Reading a nanobody interface through its mutants

The target is a Chryseobacterium protein annotated as containing an immunity MXAN-0049 domain: MTYLIENNINMIKFFEITYSVDEKISGCESQINNFFEKSNLTKQVIDLYQDNMKNTFIDDQIINLHNFSMDKKSKLTDILSSDYLKLDGFFISKKLREIIEKTIVYKFKILDTTLYKKGEKIVNYFFFNVINTDNIDYKKSSFRVDASLVNWRDGGREIEINNEEELFSKAWEVIMDDPTMKILPKKAILKEYVDIIKFANSSSIYCSEHLKKKIEEEKLTGVVFEETDIEFYLDQ

The starting binder is a 114-residue nanobody: QVQLVETGGGLVQPGGSLRLSCTASGFFFPIHVMTWYRQAPGKQRELVAVISSNGDKTNYTDSVRGRFTISRDNTKNMVYLQMNSLKPEDTAVYYCNVNGRKSWGQGTQVTVSS

This is the structural model for those sequences.
């Protein structure tokens, strides 16, 4: 990885990585749209979501992500849309898993999952769970409250965040005051280089330009990269 | 597809009560923050009440605090708004909404008039 010159500029280019919302690519609005019958996943999904919302590491959980139902019109892409679940991670193909396993990710899990389409089991898909614990230098980073969902005002006020626990607690205060608001970094100072990162209390996942290029070389489908206003830097 | 169906509106005298219901489908309801908004003619849509995914936290706009109560039933995918001590300024179309998404239902009209 090549950084900018010694004028204390260690900027790293990142993109938001997500699934496609183009129905020509996915076949439908949400490829994973329900639970397969007789599933206990409802409690397990709630527990997984609340652990992430409380910034709790989940490697000691016996929660499995089985018995999901895909839309009958869905196409099999390398990231599957799952708007109905809002988990911190992606349902990914075996091919994408193999690319990710060769990258630098601070904390993650690859979890077995069971998907069904028209009653048939769909194999070789996994849940990639990204966990952000302590790779952010909060005191050197800056944060803002943004009202992106109401189109009222972009680039809201700056907010002081000193650590991950404070980010989580203040994010809850913001949501309970106005659920269209969220806390996002303005400048994110990373302690160590990573190819994939997320922030506490956000489902958005960001990947390095390096990983983006590796994915593009493989000609995967259903993987979308979007520009972000967040400036990423590596700590010196 | 997110679908939100609001019911329970009507005409009521000042000081009266109404209970609004919202039936939600097309998403995994139990993990989402739910809200009530209202919109009076010629005004912007305004937040009324917020409830956390498991219901343990609620918040209200100042003008309804103490008079309105938001609640939810995650087994039925429903959100409720109990409105007591209604005032003419509460007259509006009321909408429920999921976690800041832009999908809206038709709403339910509440009219407070003598």
């Amino acid at each position: 990885m090549t950084y900018l010159i010694e004028n204390n500029i260690n900027m790293i280019k990142f993109f938001e990585i997500t699934y496609s919302v183009d129905e020509k690519i996915s076949g439908c609005e949400s490829q994973i749209n329900n639970f397969f019958e007789k599933s206990n996943l409802t409690k397990q999904v709630i527990d997984l979501y609340q652990d992430n919302m409380k910034n709790t590491f989940i490697d000691d959980q016996i929660i499995n992500l089985h018995n999901f139902s895909m839309d009958k019109k869905s196409k099999l892409t390398d990231i599957l849309s799952s708007d109905y679940l809002k988990l911190d991670g992606f349902f990914i193909s075996k091919k994408l898993r193999e690319i990710i396993e060769k990258t630098i990710v601070y904390k993650f899990k690859i979890l077995d999952t069971t998907l069904y389409k028209k009653g048939e089991k769909i194999v070789n898909y996994f849940f990639f769970n990204v966990i952000n614990t302590d790779n952010i230098d909060y005191k050197k980073s800056s944060f803002r409250v943004d009202a992106s969902l109401v189109n009222w005002r972009d680039g809201g006020r700056e907010i002081e965040i000193n650590n991950e626990e404070e980010l989580f607690s203040k994010a809850w205060e913001v949501i309970m005051d106005d659920p269209t608001m969220k806390i996002l970094p303005k400048k994110a100072i990373l302690k160590e280089y990573v190819d994939i990162i997320k922030f506490a209390n956000s489902s958005s996942i960001y990947c390095s330009e390096h990983l983006k290029k590796k994915i593009e070389e493989e000609k995967l489908t259903g993987v979308v990269f979007e520009e972000t206003d967040i400036e990423f830097y590596l700590d010196q | 597809q997110v679908q939100l169906v609001e019911t329970g509106g009507g005409l009521v005298q000042p000081g009266g009560s109404l209970r609004l219901s919202c039936t939600a489908s097309g998403f995994f309801f139990p993990i989402h923050v739910m809200t009530w908004y209202r919109q009076a003619p010629g005004k912007q849509r305004e937040l009324v009440a917020v409830i956390s995914s498991n219901g343990d936290k609620t918040n209200y706009t100042d003008s309804v605090r103490g008079r309105f109560t938001i609640s939810r039933d995650n087994t039925k995918n429903m959100v409720y708004l109990q409105m007591n001590s209604l005032k003419p300024e509460d007259t509006a179309v009321y909408y429920c909404n999921v976690n800041g998404r832009k999908s809206w239902g038709q709403g339910t009209q509440v009219t407070v008039s003598s």

Residues are numbered sequentially along each chain, without an antibody numbering scheme. On the target, the site includes a largely hydrophobic patch (F35, V45, I46, Y49), a loop from D83 to L87, and a helix and adjoining loop from W172 to T180. All structures here are predicted, and every binding outcome is computed from them rather than measured. Each mutant is compared with the template, the best design so far.

Binder F28, in CDR1, rests against the target's F35, T42, V45, I46 and L85, while R101, in CDR3, hydrogen-bonds to the target's D83 backbone. Would F to D at position 28 with R to F at 101 give a better binder? No, a far worse one is predicted. No reliable complex emerges. A charge in a greasy patch is probably costly, though the lost hydrogen bond may also matter.

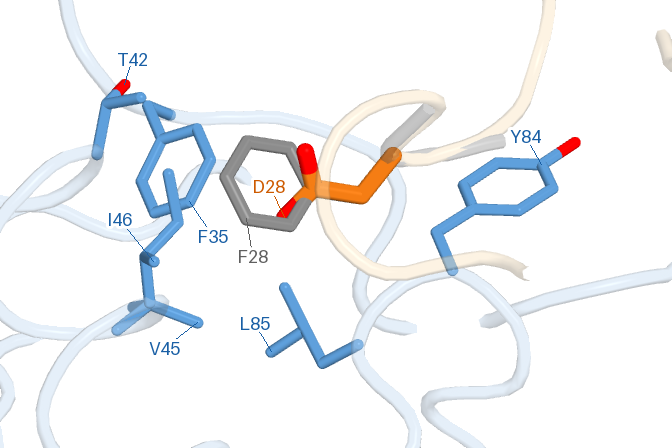
F to D at 28, overlaid on the template's pose near the target's F35, V45, I46 and L85, with the old side chain gray, the new one orange and target residues blue. In every panel, a dashed line is a polar contact in that particular model; a bond that most other predictions lack is treated as absent in the text.

In CDR1, I31 contacts the target's I46, Y49 and K86, and V33 meets its W172 and I175. Does the binder do better with I to D at position 31 and V to K at 33? No, predicted binding is far worse. The model cannot place the binder with confidence, plausibly because two hydrophobic contacts now carry charges.

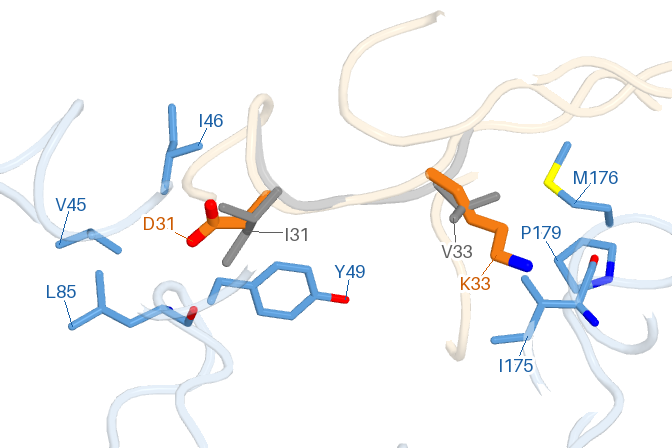
I to D at 31 and V to K at 33, overlaid on the template's pose near the target's I46, Y49, I175 and M176.

In CDR2, N54 grazes the target's Q50, and K57 lies against its M176. Do N to L at position 54 and K to Y at 57 improve binding? No, it is predicted to drop sharply. The pose is uncertain, and neither change can be blamed alone.

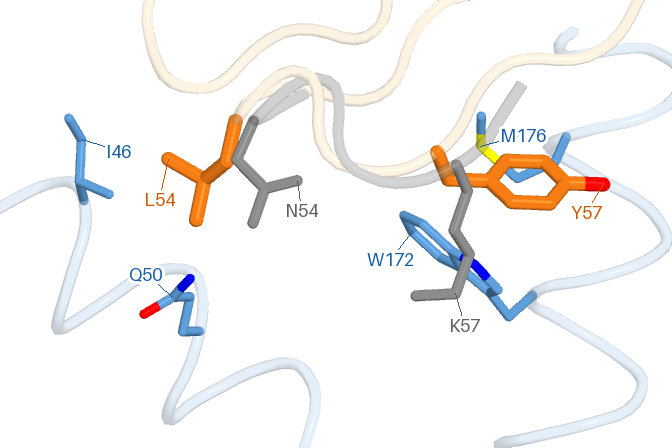
N to L at 54 and K to Y at 57, with the target's Q50, W172 and M176.

Binder S52 brushes the target's W172 and M176, and N54 its Q50. Does a mutant with S to M at position 52 and N to S at 54 retain, exceed or fall short of the template's binding? It falls far short in the prediction. No dependable pose appears. Methionine may crowd the helix, but the light original contacts explain little.

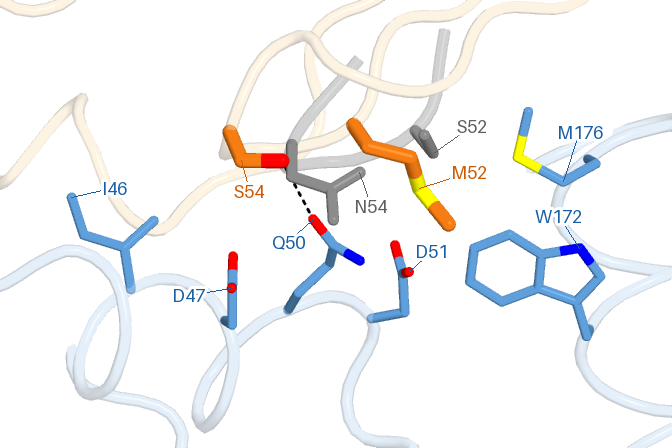
S to M at 52 and N to S at 54, with the target's Q50, W172 and M176.

Binder K57 leans on the target's M176, which binder T58 only skims. What happens to affinity with K to Y at position 57 and T to H at 58? Predicted affinity falls steeply. Again no convincing complex forms. Both mutants with tyrosine at 57 fare badly, suggesting that a rigid ring fits less well than lysine's flexible chain.

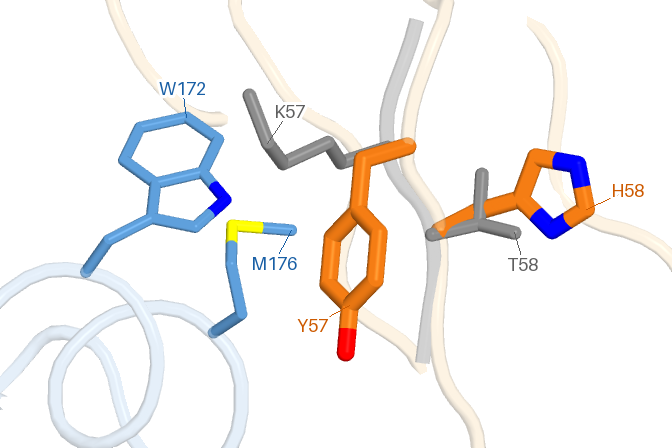
K to Y at 57 and T to H at 58, with the target's W172 and M176.

Binder G26 hardly reaches the target's Y84, whereas F28 fills the hydrophobic patch and shares a backbone hydrogen bond with that tyrosine. What follows from G to S at position 26 and F to L at 28? Modelled binding becomes weaker. L28 touches the target's F35, Y84 and L85 but loses T42, V45, I46 and the hydrogen bond. Binder F27 gains contact with the target's F35, yet leucine seems too small to replace the ring.

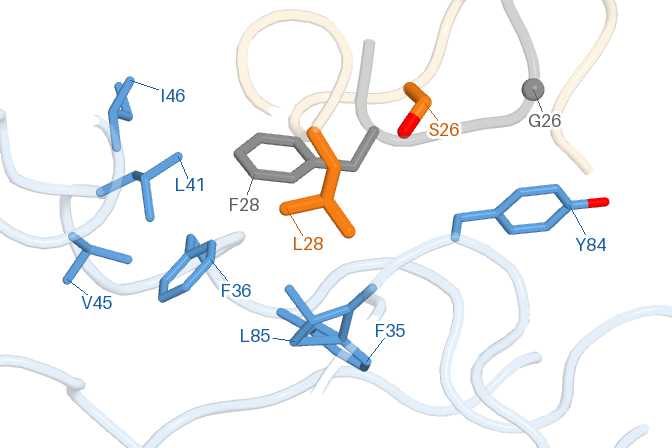
G to S at 26 and F to L at 28, with the target's F35, V45, I46, Y84 and L85.

Binder I31 sits against the target's I46, Y49 and K86, and H32 also touches that lysine. Would I to L at position 31 with H to W at 32 give a better binder? Yes, a better one is predicted, and it becomes the template. L31 keeps the target's I46 and Y49, W32 lies against its K86, and binder K57 now reaches its W172. Leucine's shape or tryptophan's broad face may improve the fit.

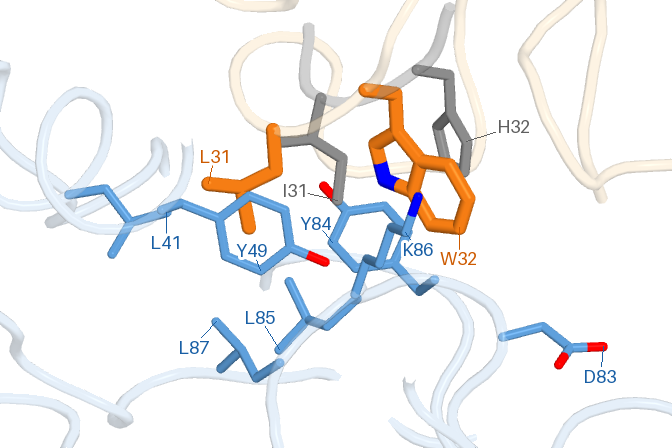
I to L at 31 and H to W at 32, with the target's Y49, Y84, L85 and K86.

Here binder F28 contacts the target's F35, L41, Y84 and L85, while N59, in CDR2, touches the target's M176 and hydrogen-bonds to its backbone. Is binding better with F to V at position 28 and N to F at 59? No, it is computed to be far worse. The binder finds no trustworthy position. Valine probably underfills the patch, and phenylalanine's side chain cannot make asparagine's hydrogen bond.

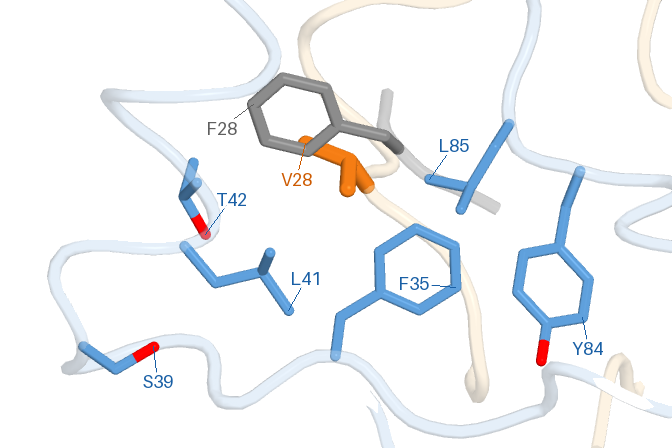
F to V at 28, with the target's F35, L41, Y84 and L85.

Binder N59 and R101 hydrogen-bond to the target's backbone at M176 and D83 respectively. Do N to F at position 59 and R to V at 101 raise binding? No, the prediction is much worse. The pose is again unreliable, likely because both polar anchors are removed at once.

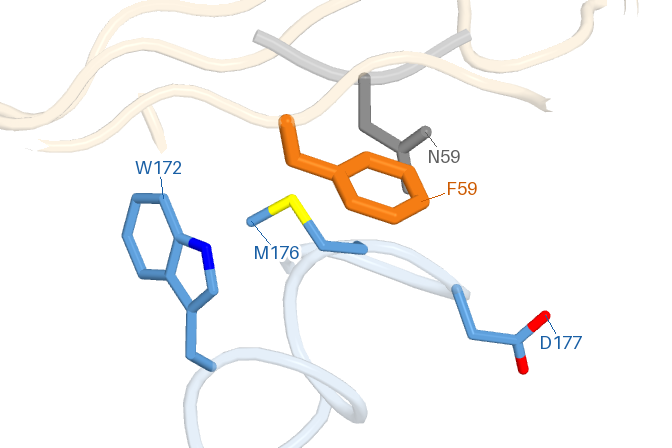
N to F at 59, with the target's W172, M176 and D177.

In CDR2, S53 glances off the target's I46 and Q50, and in CDR3, N99 rests on its P179. Do S to P at position 53 and N to Q at 99 retain, exceed or fall short of the template's binding? They exceed it in the prediction, and both are carried forward. P53 settles against the target's W172, while Q99 lightly touches its K86, I175 and P179. Proline often sits well on aromatic rings, which may explain the gain, though glutamine could contribute.

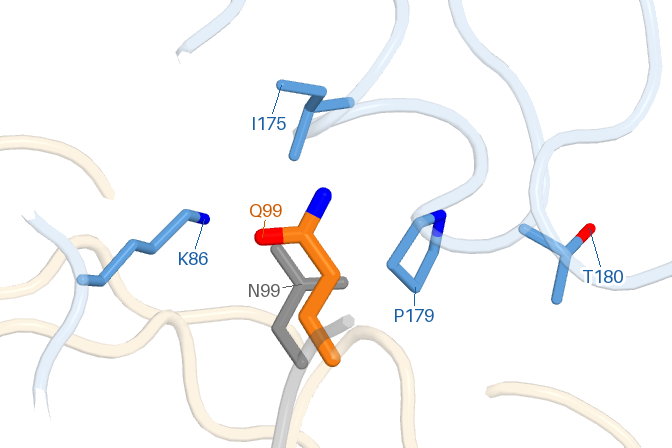
N to Q at 99, with the target's K86, I175, P179 and T180.

Binder L31 now contacts the target's Y49, and K102, in CDR3, hydrogen-bonds to the target's L149 backbone. What happens to affinity with L to Y at position 31 and K to S at 102? Predicted affinity falls. Y31 adds the target's L85 and K86, and binder N54 bonds to its Q50, but S102 makes no lasting contact. Binder F28 and R101 lose their hydrogen bonds, and F28 leaves the target's L85, so the larger ring may displace its neighbours.

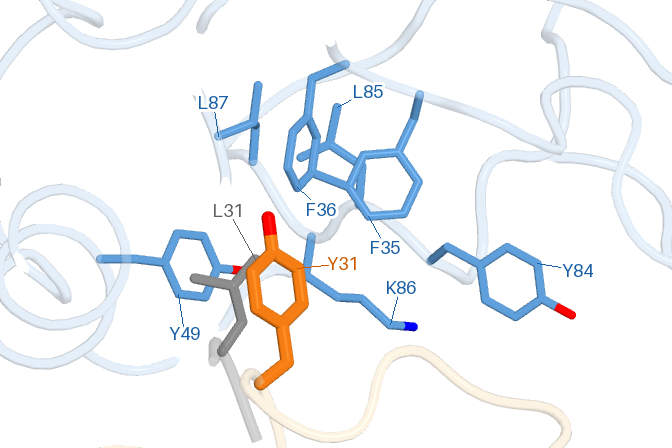
L to Y at 31, with the target's Y49, Y84, L85 and K86.

Binder F27 just reaches the target's Y84, and L31 lies on its Y49. What is the consequence of F to P at position 27 and L to E at 31? Modelled binding becomes far weaker. No credible pose remains. Like aspartate earlier, glutamate probably suits this hydrophobic spot poorly, and proline may distort CDR1.

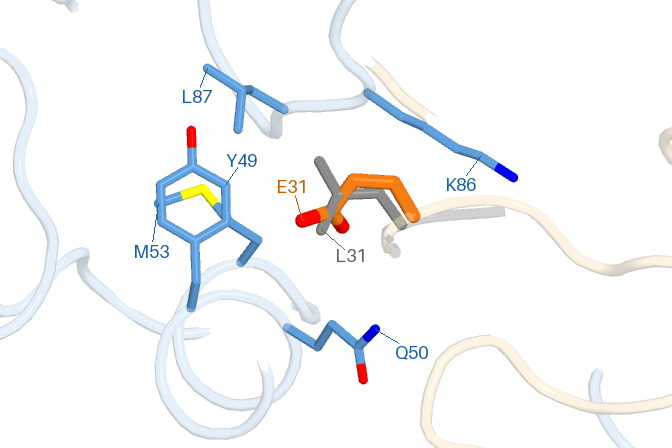
L to E at 31, overlaid on the template's pose near the target's Y49, Q50 and K86.

Binder W32 lies along the target's K86, and T35 meets its P179. Would W to E at position 32 with T to P at 35 give a better binder? No, an equivalent one is predicted, so the template stays. E32 forms no stable contact, even with the target's lysine, while P35 keeps the contact with its P179. Binder Q99 gains a hydrogen bond to that proline's backbone, and R101 comes near the target's like-charged K86. Either tryptophan is dispensable or gains offset its loss.

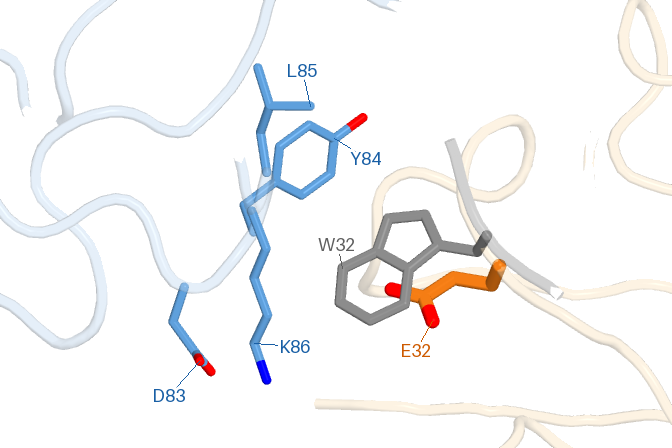
W to E at 32, with the target's D83, Y84, L85 and K86.

Binder I51 skims the target's M176, and P53 rests on its W172. Is binding better with I to T at position 51 and P to A at 53? No, predicted binding is far worse. Neither new residue holds a contact. Binder V33 loses the target's W172, K57 loses its M176, and N59 loses its hydrogen bond. Since earlier templates manage with a small serine at 53, the change at 51 may help unsettle CDR2.

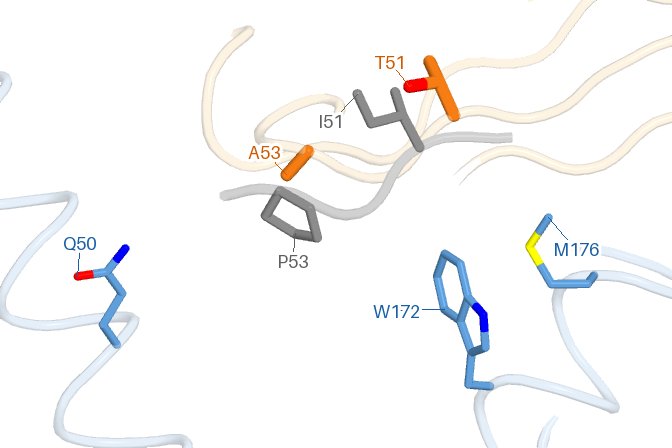
I to T at 51 and P to A at 53, with the target's Q50, W172 and M176.

The template still has F27 at the edge of the target's Y84 and L31 on its Y49. Do F to H at position 27 and L to G at 31 improve binding? No, computed binding is much weaker. H27 brushes the target's D83 and Y84, G31 makes a backbone hydrogen bond to its Y49, and binder R101 loses its bond to the target's D83. The new bond apparently cannot replace a hydrophobic side chain.

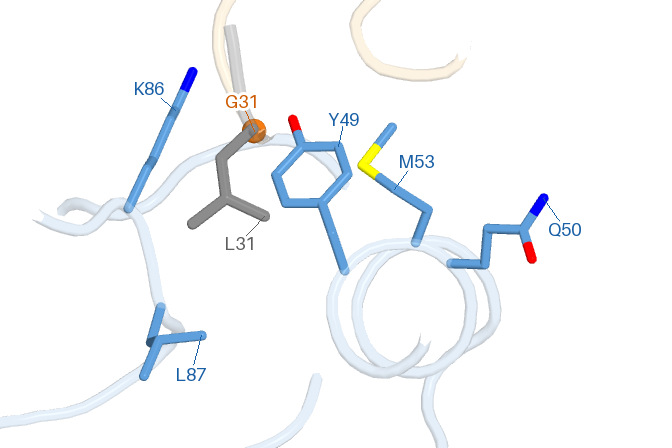
L to G at 31, with the target's Y49, Q50 and K86.

Binder F27 grazes the target's Y84, and R101 bonds to its D83 backbone. Do F to L at position 27 and R to K at 101 retain, exceed or fall short of the template's binding? They are predicted to exceed it, making a new template. L27 stays peripheral, while K101 keeps the hydrogen bond and adds a salt bridge to the target's D83. Binder Q99 also bonds to the target's P179 backbone. The charge pair is the likeliest reason, although neither change is tested alone.

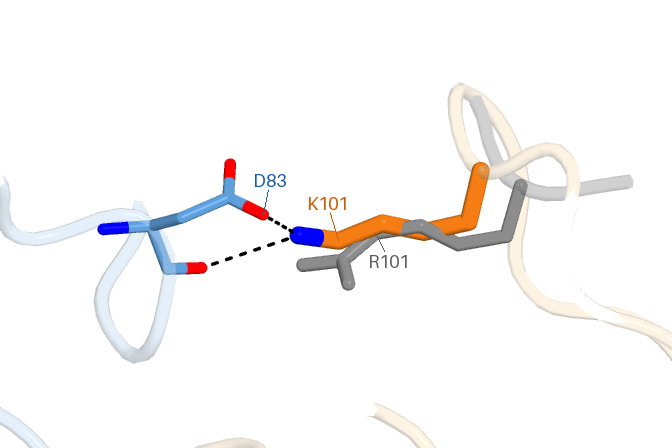
R to K at 101, with the target's D83.

The best design overall carries L27, L31, W32, P53, Q99 and K101, has a confidently modelled interface, and is predicted to bind far better than the start: QVQLVETGGGLVQPGGSLRLSCTASGLFFPLWVMTWYRQAPGKQRELVAVISPNGDKTNYTDSVRGRFTISRDNTKNMVYLQMNSLKPEDTAVYYCNVQGKKSWGQGTQVTVSS

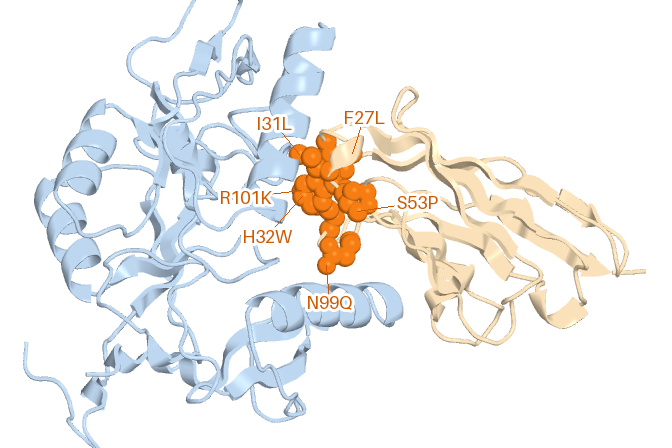
The final complex, with the target pale blue, the binder pale orange and side chains that differ from the start as orange spheres.

Because the changes come in pairs, lessons about single positions are inferences. The predictions favor phenylalanine at binder position 28, filling the target's patch around F35, V45 and L85, and a medium aliphatic side chain such as leucine at 31, against its Y49. Along the target's W172 to P179 stretch, they favor compact nonpolar residues (V33, V50, P53), an unchanged I51 and S52, a flexible K57, and N59 to hydrogen-bond to the backbone. In CDR3 they favor glutamine at 99, bonding to the target's K86 and P179, and lysine at 101, paired with its D83. Positions 27, 32 and 35 appear more forgiving. The predictions argue against charges at 28, 31 or 33, smaller residues at 28, glycine or tyrosine at 31, aromatic rings at 57 or 59, and hydrophobic replacements at 101.